# Design review: a minibinder for a bacterial DUF1697 domain-containing protein

The target is a DUF1697 domain-containing protein from bacteria.

Target sequence: MALVVLLRGVNIGGHRTFRPSLLAEQLKRLGVVNIGAAGTFVVRKSVSRARLRAELVRRLPFDAEIFICRGREILDLLSENPFGRRQMPPDIVRFVSVLSHPPRLEPSLPISLPSSGRWLLRILGRKDRFVFGLYRRHLRVIGYLGTVDRLFGVTVTSRSWKTIAQIAGVVGDAKS

Starting binder sequence: HYTEEDVERRFAELMRAAGPMSPAGLLGHFGVDAKGMSDDEVEASMKRVRAQIRREAREELAQ

Modelled complex:
């Protein structure tokens, strides 16, 4: 049964950097697939979350915030499709945020940021540890994405719906 | 008036705010498709994006 690793804040600012292809090679025995440029890996061989976390901690050159999901959770998320059949303008990105822990805060959803005028980021809903929303491709969105950590009282790591589909494809192939 | 220290402080704030994003997500935000890129190509693209973010920070501070 596959596990999915999502690393938060890696290779972004120029300080917390590592080579994802090298990490995948170092963990080759676990059947690791690098989901390129996403700080995201699918672990195809059976391994406990605790052992996988220990292997990652040992090999990463800095203290990384490591999120681990079951591959089944990602398959179920994609199948349920919380965005429905909507067509999105090309400047809107569908995204999923993964909570690090059960939420400490449960704000009323949806939330638009900014709260008045033309929104740049909108949180639509939450199912279990997954929060889903939309953002526009705009420089000011970066600041609003940073506020998502505070909305639920726990840190998050976010991926585009396109990346979720890529993860699901790799998980589904391993399962067959 | 602003200094280069002010620009770097603002840049650091933006990079902390980008913490939830992946590199692919940030590149996509600037219109760069990371599909098929090597580790080195991703980092080269990220350097250009960071420079653009610094440029925007300077423009913001100049107002």
């Amino acid at each position: 049964m596959a596990l999915v690793v999502l690393l938060r804040g890696v290779n972004i600012g120029g300080h917390r950097t590592f080579r994802p292809s090298l990490l995948a090679e170092q963990l080759k025995r676990l059947g690791v697939v690098n989901i390129g440029a996403a700080g995201t890996f699918v672990v195809r061989k059976s391994v406990s979350r605790a052992r996988l976390r220990a292997e990652l901690v040992r090999r990463l050159p800095f203290d990384a915030e490591i999120f681990i999901c079951r591959g089944r959770e990602i398959l179920d998320l994609l199948s349920e499709n919380p965005f429905g059949r909507r067509q999105m303008p090309p400047d809107i990105v569908r995204f999923v945020s993964v909570l690090s822990h059960p939420p400490r805060l449960e704000p009323s959803l949806p939330i638009s940021l900014p709260s008045s005028g033309r929104w740049l980021l909108r949180i639509l809903g939450r199912k279990d540890r997954f929060v889903f929303g939309l953002y526009r491709r705009h420089l000011r969105v970066i600041g609003y994405l940073g506020t998502v950590d505070r909305l639920f009282g726990v840190t998050v790591t976010s991926r585009s719906w396109k990346t979720i589909a890529q993860i699901a494809g790799v998980v589904g192939d391993a399962k067959s | 008036h602003y200094t280069e220290e002010d620009v770097e402080r603002r840049f650091a704030e933006l990079m902390r705010a980008a913490g939830p994003m992946s590199p692919a997500g940030l590149l996509g935000h600037f219109g760069v498709d990371a599909k098929g890129m090597s580790d080195d190509e991703v980092e080269a693209s990220m350097k250009r994006v960071r420079a653009q973010i610094r440029r925007e920070a300077r423009e913001e501070l100049a107002q």

All structures and effects on binding here are computed rather than measured, and reflect how a prediction model judges the interface.

## Helices 2 and 3

In round 1, with L26R, the binder's predicted hold on the target loosens sharply. Binder L26, in helix 2, rests against target I12 and I142, whereas the arginine variant cannot be placed reliably. A charge probably sits poorly between two isoleucines, which offer it no polar partner. The starting design remains the incumbent, the best design so far.

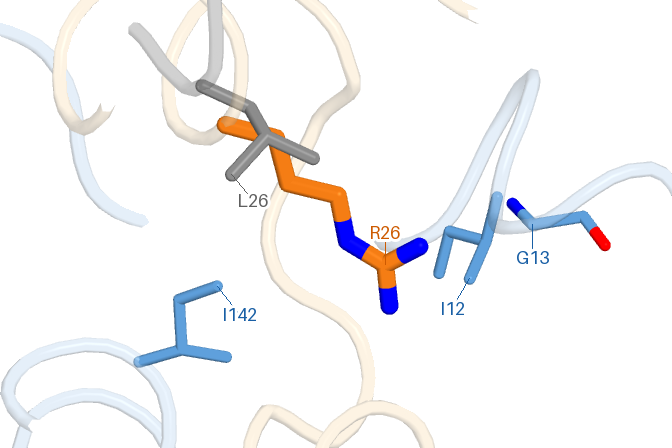
L26R beside target I12 and I142, with the old side chain in gray, the new one in orange and target residues in blue. Only one of the repeated predictions is pictured each time, with dashes for its possible hydrogen bonds; a bond that most other predictions lack is treated as absent in the text.

In round 2, what P23D does is reduce predicted binding. Binder P23, at the start of helix 2, touches target N11, I12, A37 and A38. Aspartate hydrogen-bonds to target N11 and makes a backbone bond with A37, but leaves I12 and A38. The new bonds, and added contacts elsewhere with target I142 and G143, apparently do not make up for the fit of the proline ring. Proline stays.

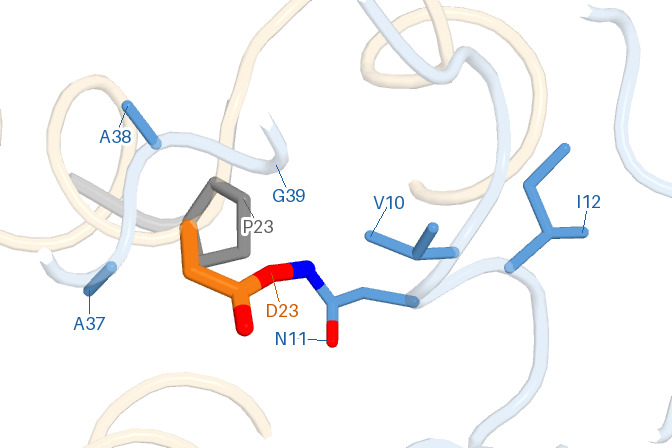
P23D among target N11, I12, A37 and A38.

Round 3's D39M+D40N is worth a look, because it severely impairs modelled binding. In helix 3, binder D39 touches target R19 and hydrogen-bonds to target S21, while binder D40 forms a salt bridge with that arginine. With both acids neutralized, no dependable complex emerges, and the pair is dropped. Lost charge pairing is a plausible cause, though neither mutation is isolated.

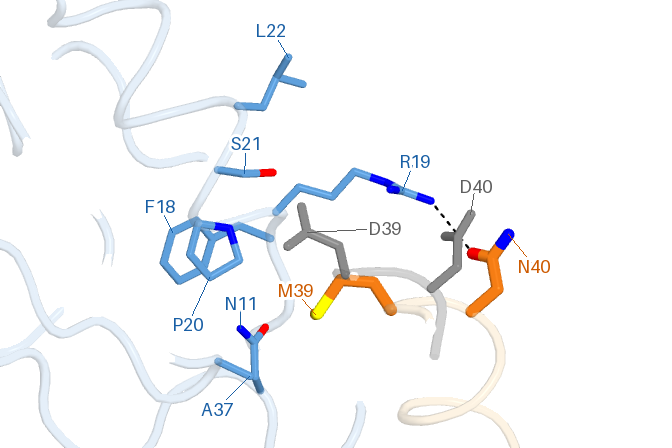
D39M+D40N near target R19, P20 and S21.

## The end of helix 1 and the adjoining loop

Applied to the incumbent in round 4, A18V strongly disfavors predicted binding. Binder A18 only grazes target I12 and I142. Valine settles against I142, as do binder H29 and F30, but binder M15 loses target I12 and binder S22 loses target A38. The branched side chain may shift the binder in this background, although such modest changes hardly explain so large a drop. Alanine stays.

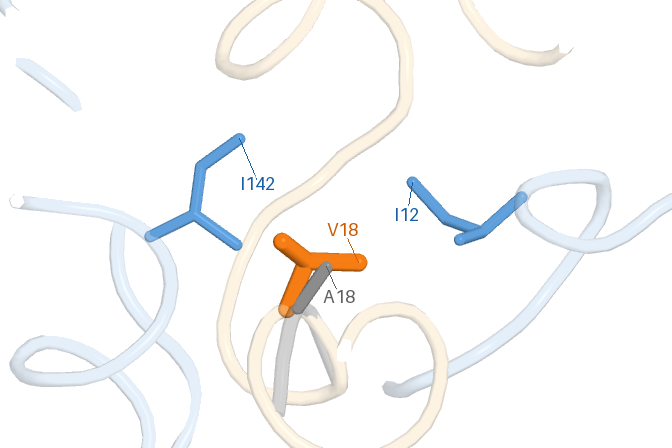
A18V with target I12 and I142.

In round 5, with P20L+F30E, the modelled hold becomes much looser. Binder P20 lies against target R8 and V156, with its backbone bonded to T157 and S158, and binder F30 skims target L139 and I142. The variant has no trustworthy placement and is set aside. Glutamate may be ill suited to those nonpolar neighbors, but its effect cannot be separated from the leucine's.

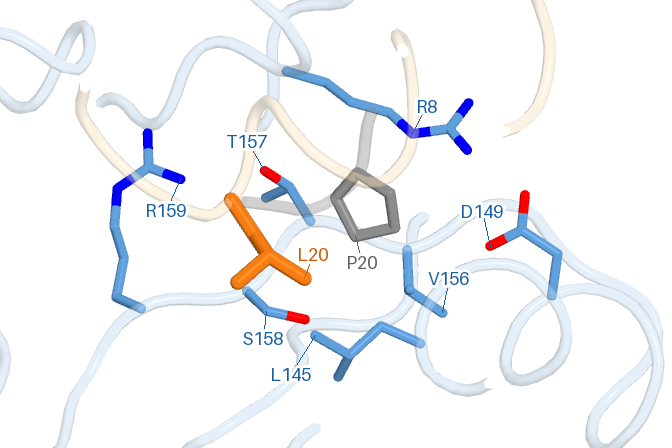
P20L near target R8, V156, T157 and S158.

In round 6, what A18K+I53L does is cut predicted binding heavily. Binder A18 and I53, the latter in helix 3, both sit at the fringe of target I142, and the variant's binding position is uncertain. Lysine brings length and charge near target I12 and I142, making it a likelier cause than the conservative leucine. Neither is kept.

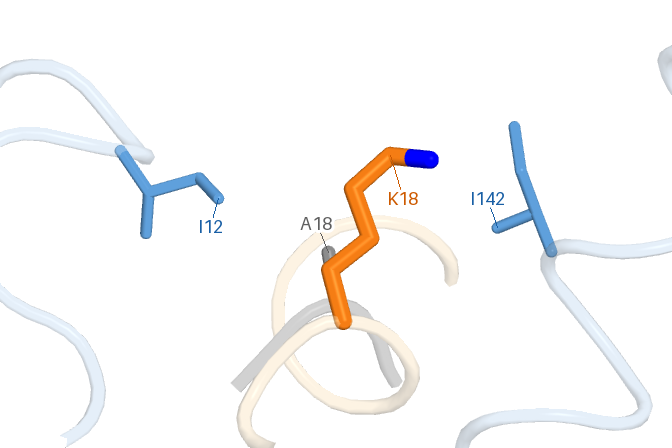
A18K with target I12 and I142.

Round 7's M21F+D40L merits attention because it greatly impairs computed binding. Binder M21, in the loop, contacts target L145, and binder D40 pairs with target R19. No reliable structure shows what replaces these contacts. A rigid ring might not fit where flexible methionine does, and leucine cannot form a salt bridge, so either could be responsible. The incumbent stands.

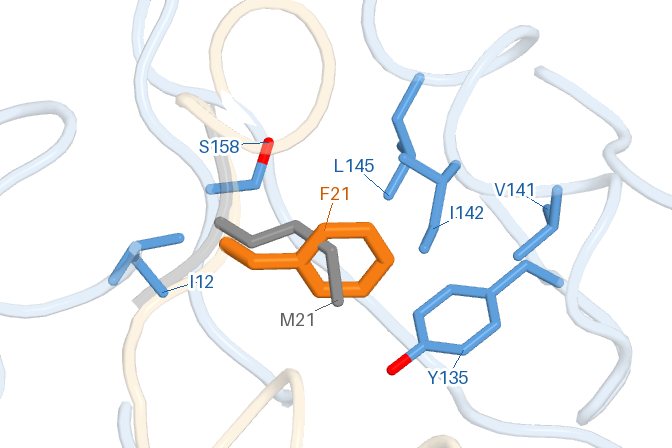
M21F near target Y135, I142 and L145.

Applied to the incumbent in round 8, P20S favors predicted binding. Serine keeps the backbone hydrogen bond with target S158 but gives up proline's contacts with target R8, V156 and T157. Elsewhere, binder H29 gains target I142 and binder D39 gains target P20, while binder M15 loses target I12 and binder A17 loses its bond with target G146. The contacts do not readily explain the gain, though a less constrained backbone may seat better along the target strand. P20S is carried forward.

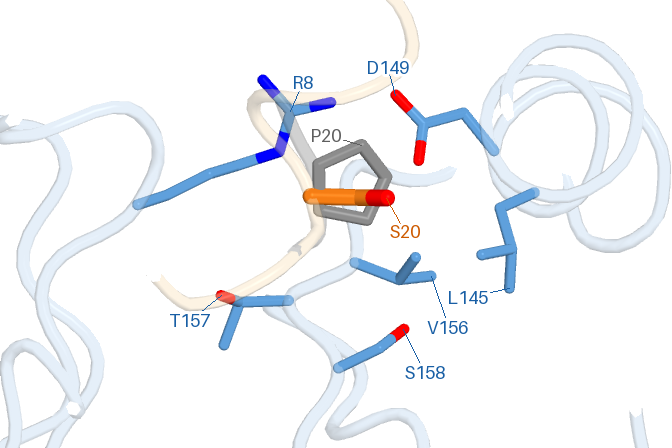
P20S beside target R8, V156, T157 and S158.

In round 9, with G19W+L26H, the expected hold on the target weakens greatly. Binder G19 makes a backbone hydrogen bond with target G9, and binder L26 lies against target I12 and I142. The variant cannot be positioned with confidence and is discarded. Tryptophan may be too bulky, and histidine, like arginine in round 1, puts a polar group at a hydrophobic site.

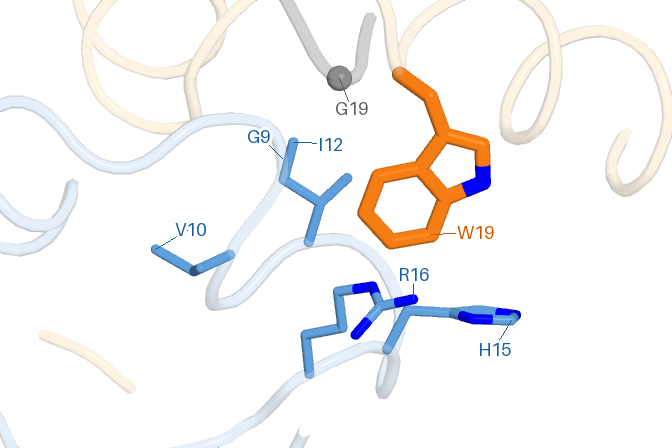
G19W near target G9, I12 and R16.

In round 10, what S20E+D40E does is sharply reduce modelled binding. In the incumbent, binder S20 bonds to the backbone of target S158 and binder D40 pairs with target R19, but the variant yields no credible complex. A charge may be unwelcome near target L145 and V156, or the longer acid may misalign the salt bridge. Both mutations are dropped.

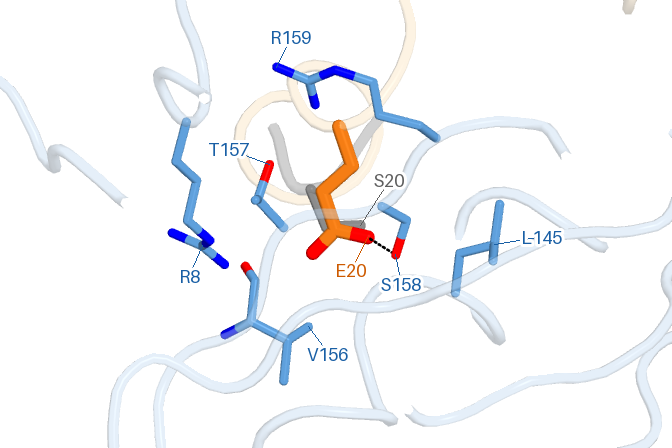
S20E near target R8, L145, V156 and S158.

## Around target Y135 to I142

Round 11's E56Q is worth a look, because it hardly moves predicted binding. Binder residue 56 touches target L139 as either glutamate or glutamine, while binder M15 shifts from target G13 to I12. The contact with leucine probably depends on the side chain's length more than its charge. The incumbent keeps E56.

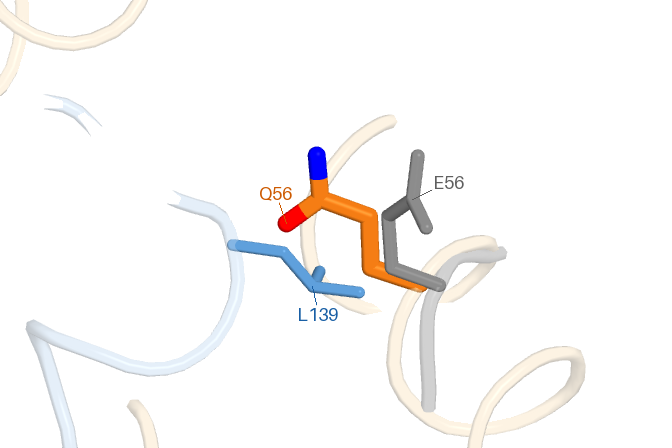
E56Q beside target L139.

Applied to the incumbent in round 12, G19Q+H29I favors computed binding. Binder Q19 retains the backbone bond with target G9 and now also leans against it. Binder I29 keeps histidine's contacts with target R137, H138 and V141 and adds Y135, while losing I142 and the hydrogen bond to the H138 backbone. A nonpolar side chain may suit the tyrosine and valine better, but the gain cannot be assigned to either mutation. Both join P20S in the incumbent.

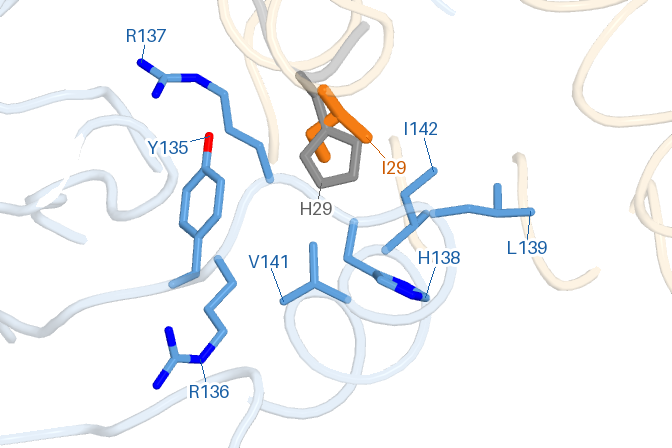
H29I among target Y135, R137, H138 and V141.

## The target's R19 patch and the surface around S158

In round 13, with D39N, the predicted hold is essentially unchanged. Binder D39 touches target R19, P20 and S21 and hydrogen-bonds to the serine, whereas asparagine keeps only the R19 contact. Binder S22 also loses target A38 and R159. The bonds to target S21 thus seem dispensable here, hinting that round 3's loss came from the methionine or from changing binder D40. The incumbent is retained.

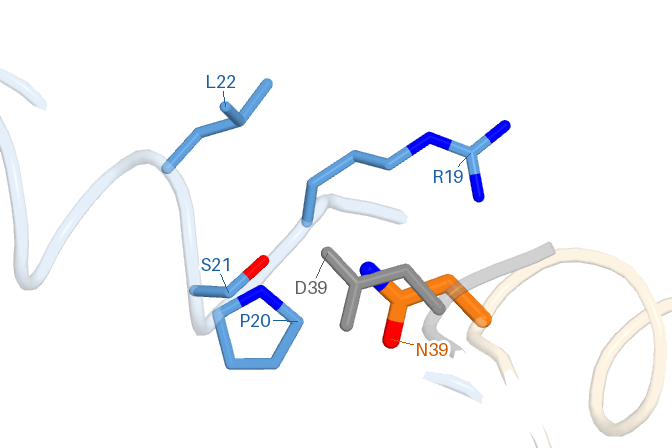
D39N beside target R19, P20 and S21.

In round 14, what G25L does, basically, is leave modelled binding as it was. Binder G25 scarcely reaches target Y135, while leucine meets Y135, S158 and R159. However, binder P23 loses target I12 and A37, and binder S22 loses target A38. There appears to be room for a side chain, but leucine's gains may be offset by its neighbors' losses. It is not adopted.

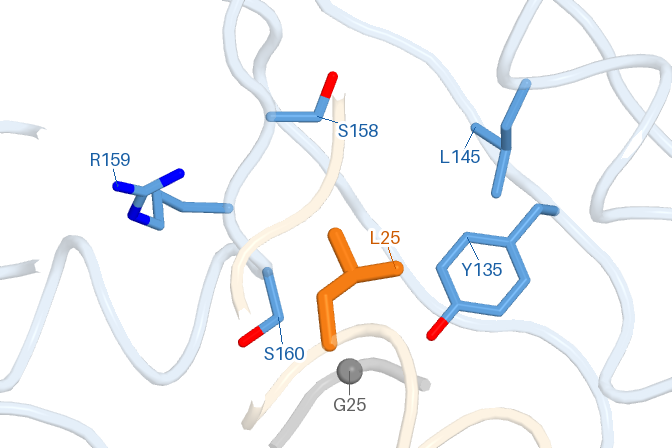
G25L near target Y135, S158 and R159.

Round 15's A18V+D39A deserves a look, because it makes little difference to predicted binding. Binder V18 engages target I12, which alanine only brushed, and binder A39 keeps target R19 but loses P20 and S21. In round 4 the valine met target I142 instead, so its cost seems to depend on the surrounding sequence, whether D39A or the mutations adopted since. The incumbent is unchanged.

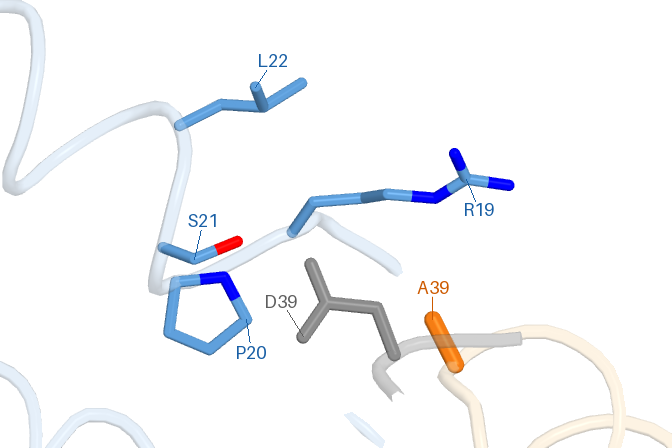
D39A beside target R19, P20 and S21.

Applied to the incumbent in round 16, Q19N+D39N is predicted to be roughly binding-neutral. Binder N19 preserves both the backbone bond and the contact with target G9, suggesting that glutamine's extra length is unnecessary. Binder N39 nearly leaves target R19, P20 and S21, again without evident cost. Neither mutation is carried forward.

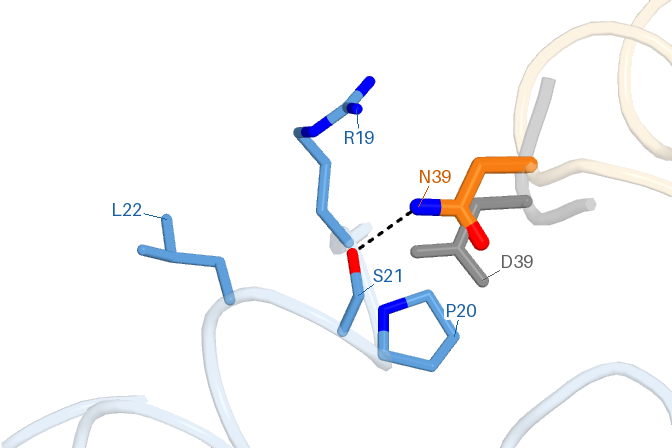
D39N with target R19, P20, S21 and L22.

In round 17, with Q19D+S20L, the computed hold stays about the same. Binder D19 keeps its interactions with target G9 and adds a salt bridge to target R16. Binder L20 keeps the backbone bond with target S158 and reaches target V148 and V156. These added contacts bring no clear benefit, and the incumbent stands. Tolerance of leucine here points toward F30E as the problem in round 5, although the backgrounds differ.

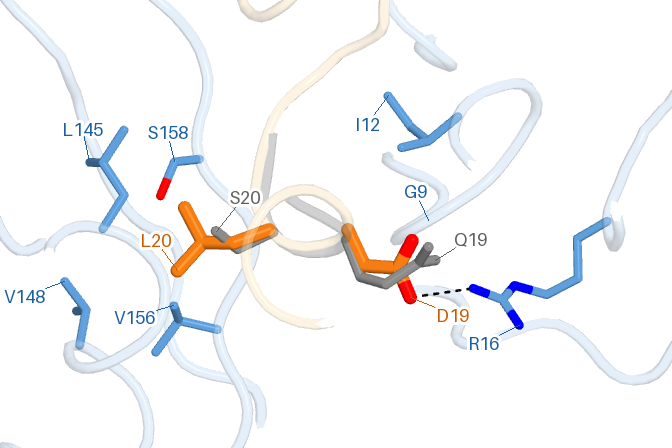
Q19D+S20L near target G9, R16, V148, V156 and S158.

In round 18, what G25F+A57I does is boost predicted binding. Where glycine offered almost nothing, binder F25 spreads across target F95, Y135, L145, S158, R159 and S160. Binder residue 57 goes from no steady contact to just brushing target L139. Elsewhere, binder L14 gains target L139 and I142, while binder L26 loses target I12 and binder I29 loses target H138. An aromatic ring filling a partly aromatic hollow more fully than leucine is the likeliest explanation, but neither mutation is tested alone. Both are kept.

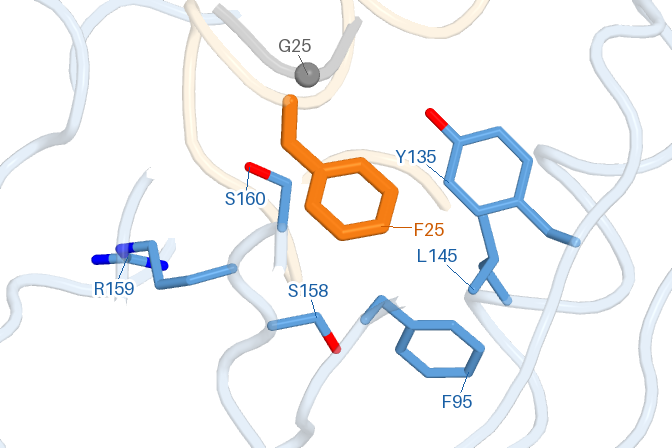
G25F among target F95, Y135, L145, S158, R159 and S160.

## The whole interface

The best design carries G19Q+P20S+G25F+H29I+A57I. Its interface is confidently modelled, and its predicted binding is far better than that of the starting design.

Final binder sequence: HYTEEDVERRFAELMRAAQSMSPAFLLGIFGVDAKGMSDDEVEASMKRVRAQIRREIREELAQ

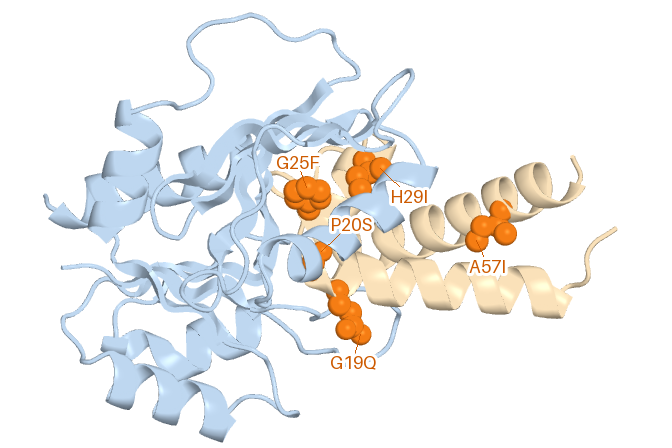
The final complex, with the target in pale blue, the binder in pale orange and side chains that differ from the start as orange spheres.

The predictions favor a nonpolar binder face over target Y135, L139, V141, I142 and L145, supplied here by binder L14, M21, F25, L26, I29 and F30. The best combination has an aromatic ring at binder position 25 and aliphatic side chains at 26 and 29, although F25 and I29 each arrive with a second mutation. Charge near target I12 and I142 is best avoided: arginine at binder 26 is strongly disfavored alone, as are pairs containing lysine at 18 or glutamate at 30.

Beside that face, the favored designs make backbone hydrogen bonds from binder positions 19, 20 and 24 to target G9, S158 and A37, respectively. Serine is preferred over proline at binder 20, while proline is preferred over aspartate at 23. Binder 19 accepts glutamine, asparagine or aspartate, and alanine is the safer choice at 18. Tryptophan at 19, glutamate at 20 and phenylalanine at 21 remain suspect, each seen only in a poorly performing pair.

In helix 3, the predictions favor keeping binder D40 opposite target R19. Every variant that replaces it fares far worse, even with glutamate, though each carries another mutation. Binder positions 39 and 56 are more forgiving, and can lose their charge with little predicted effect on binding.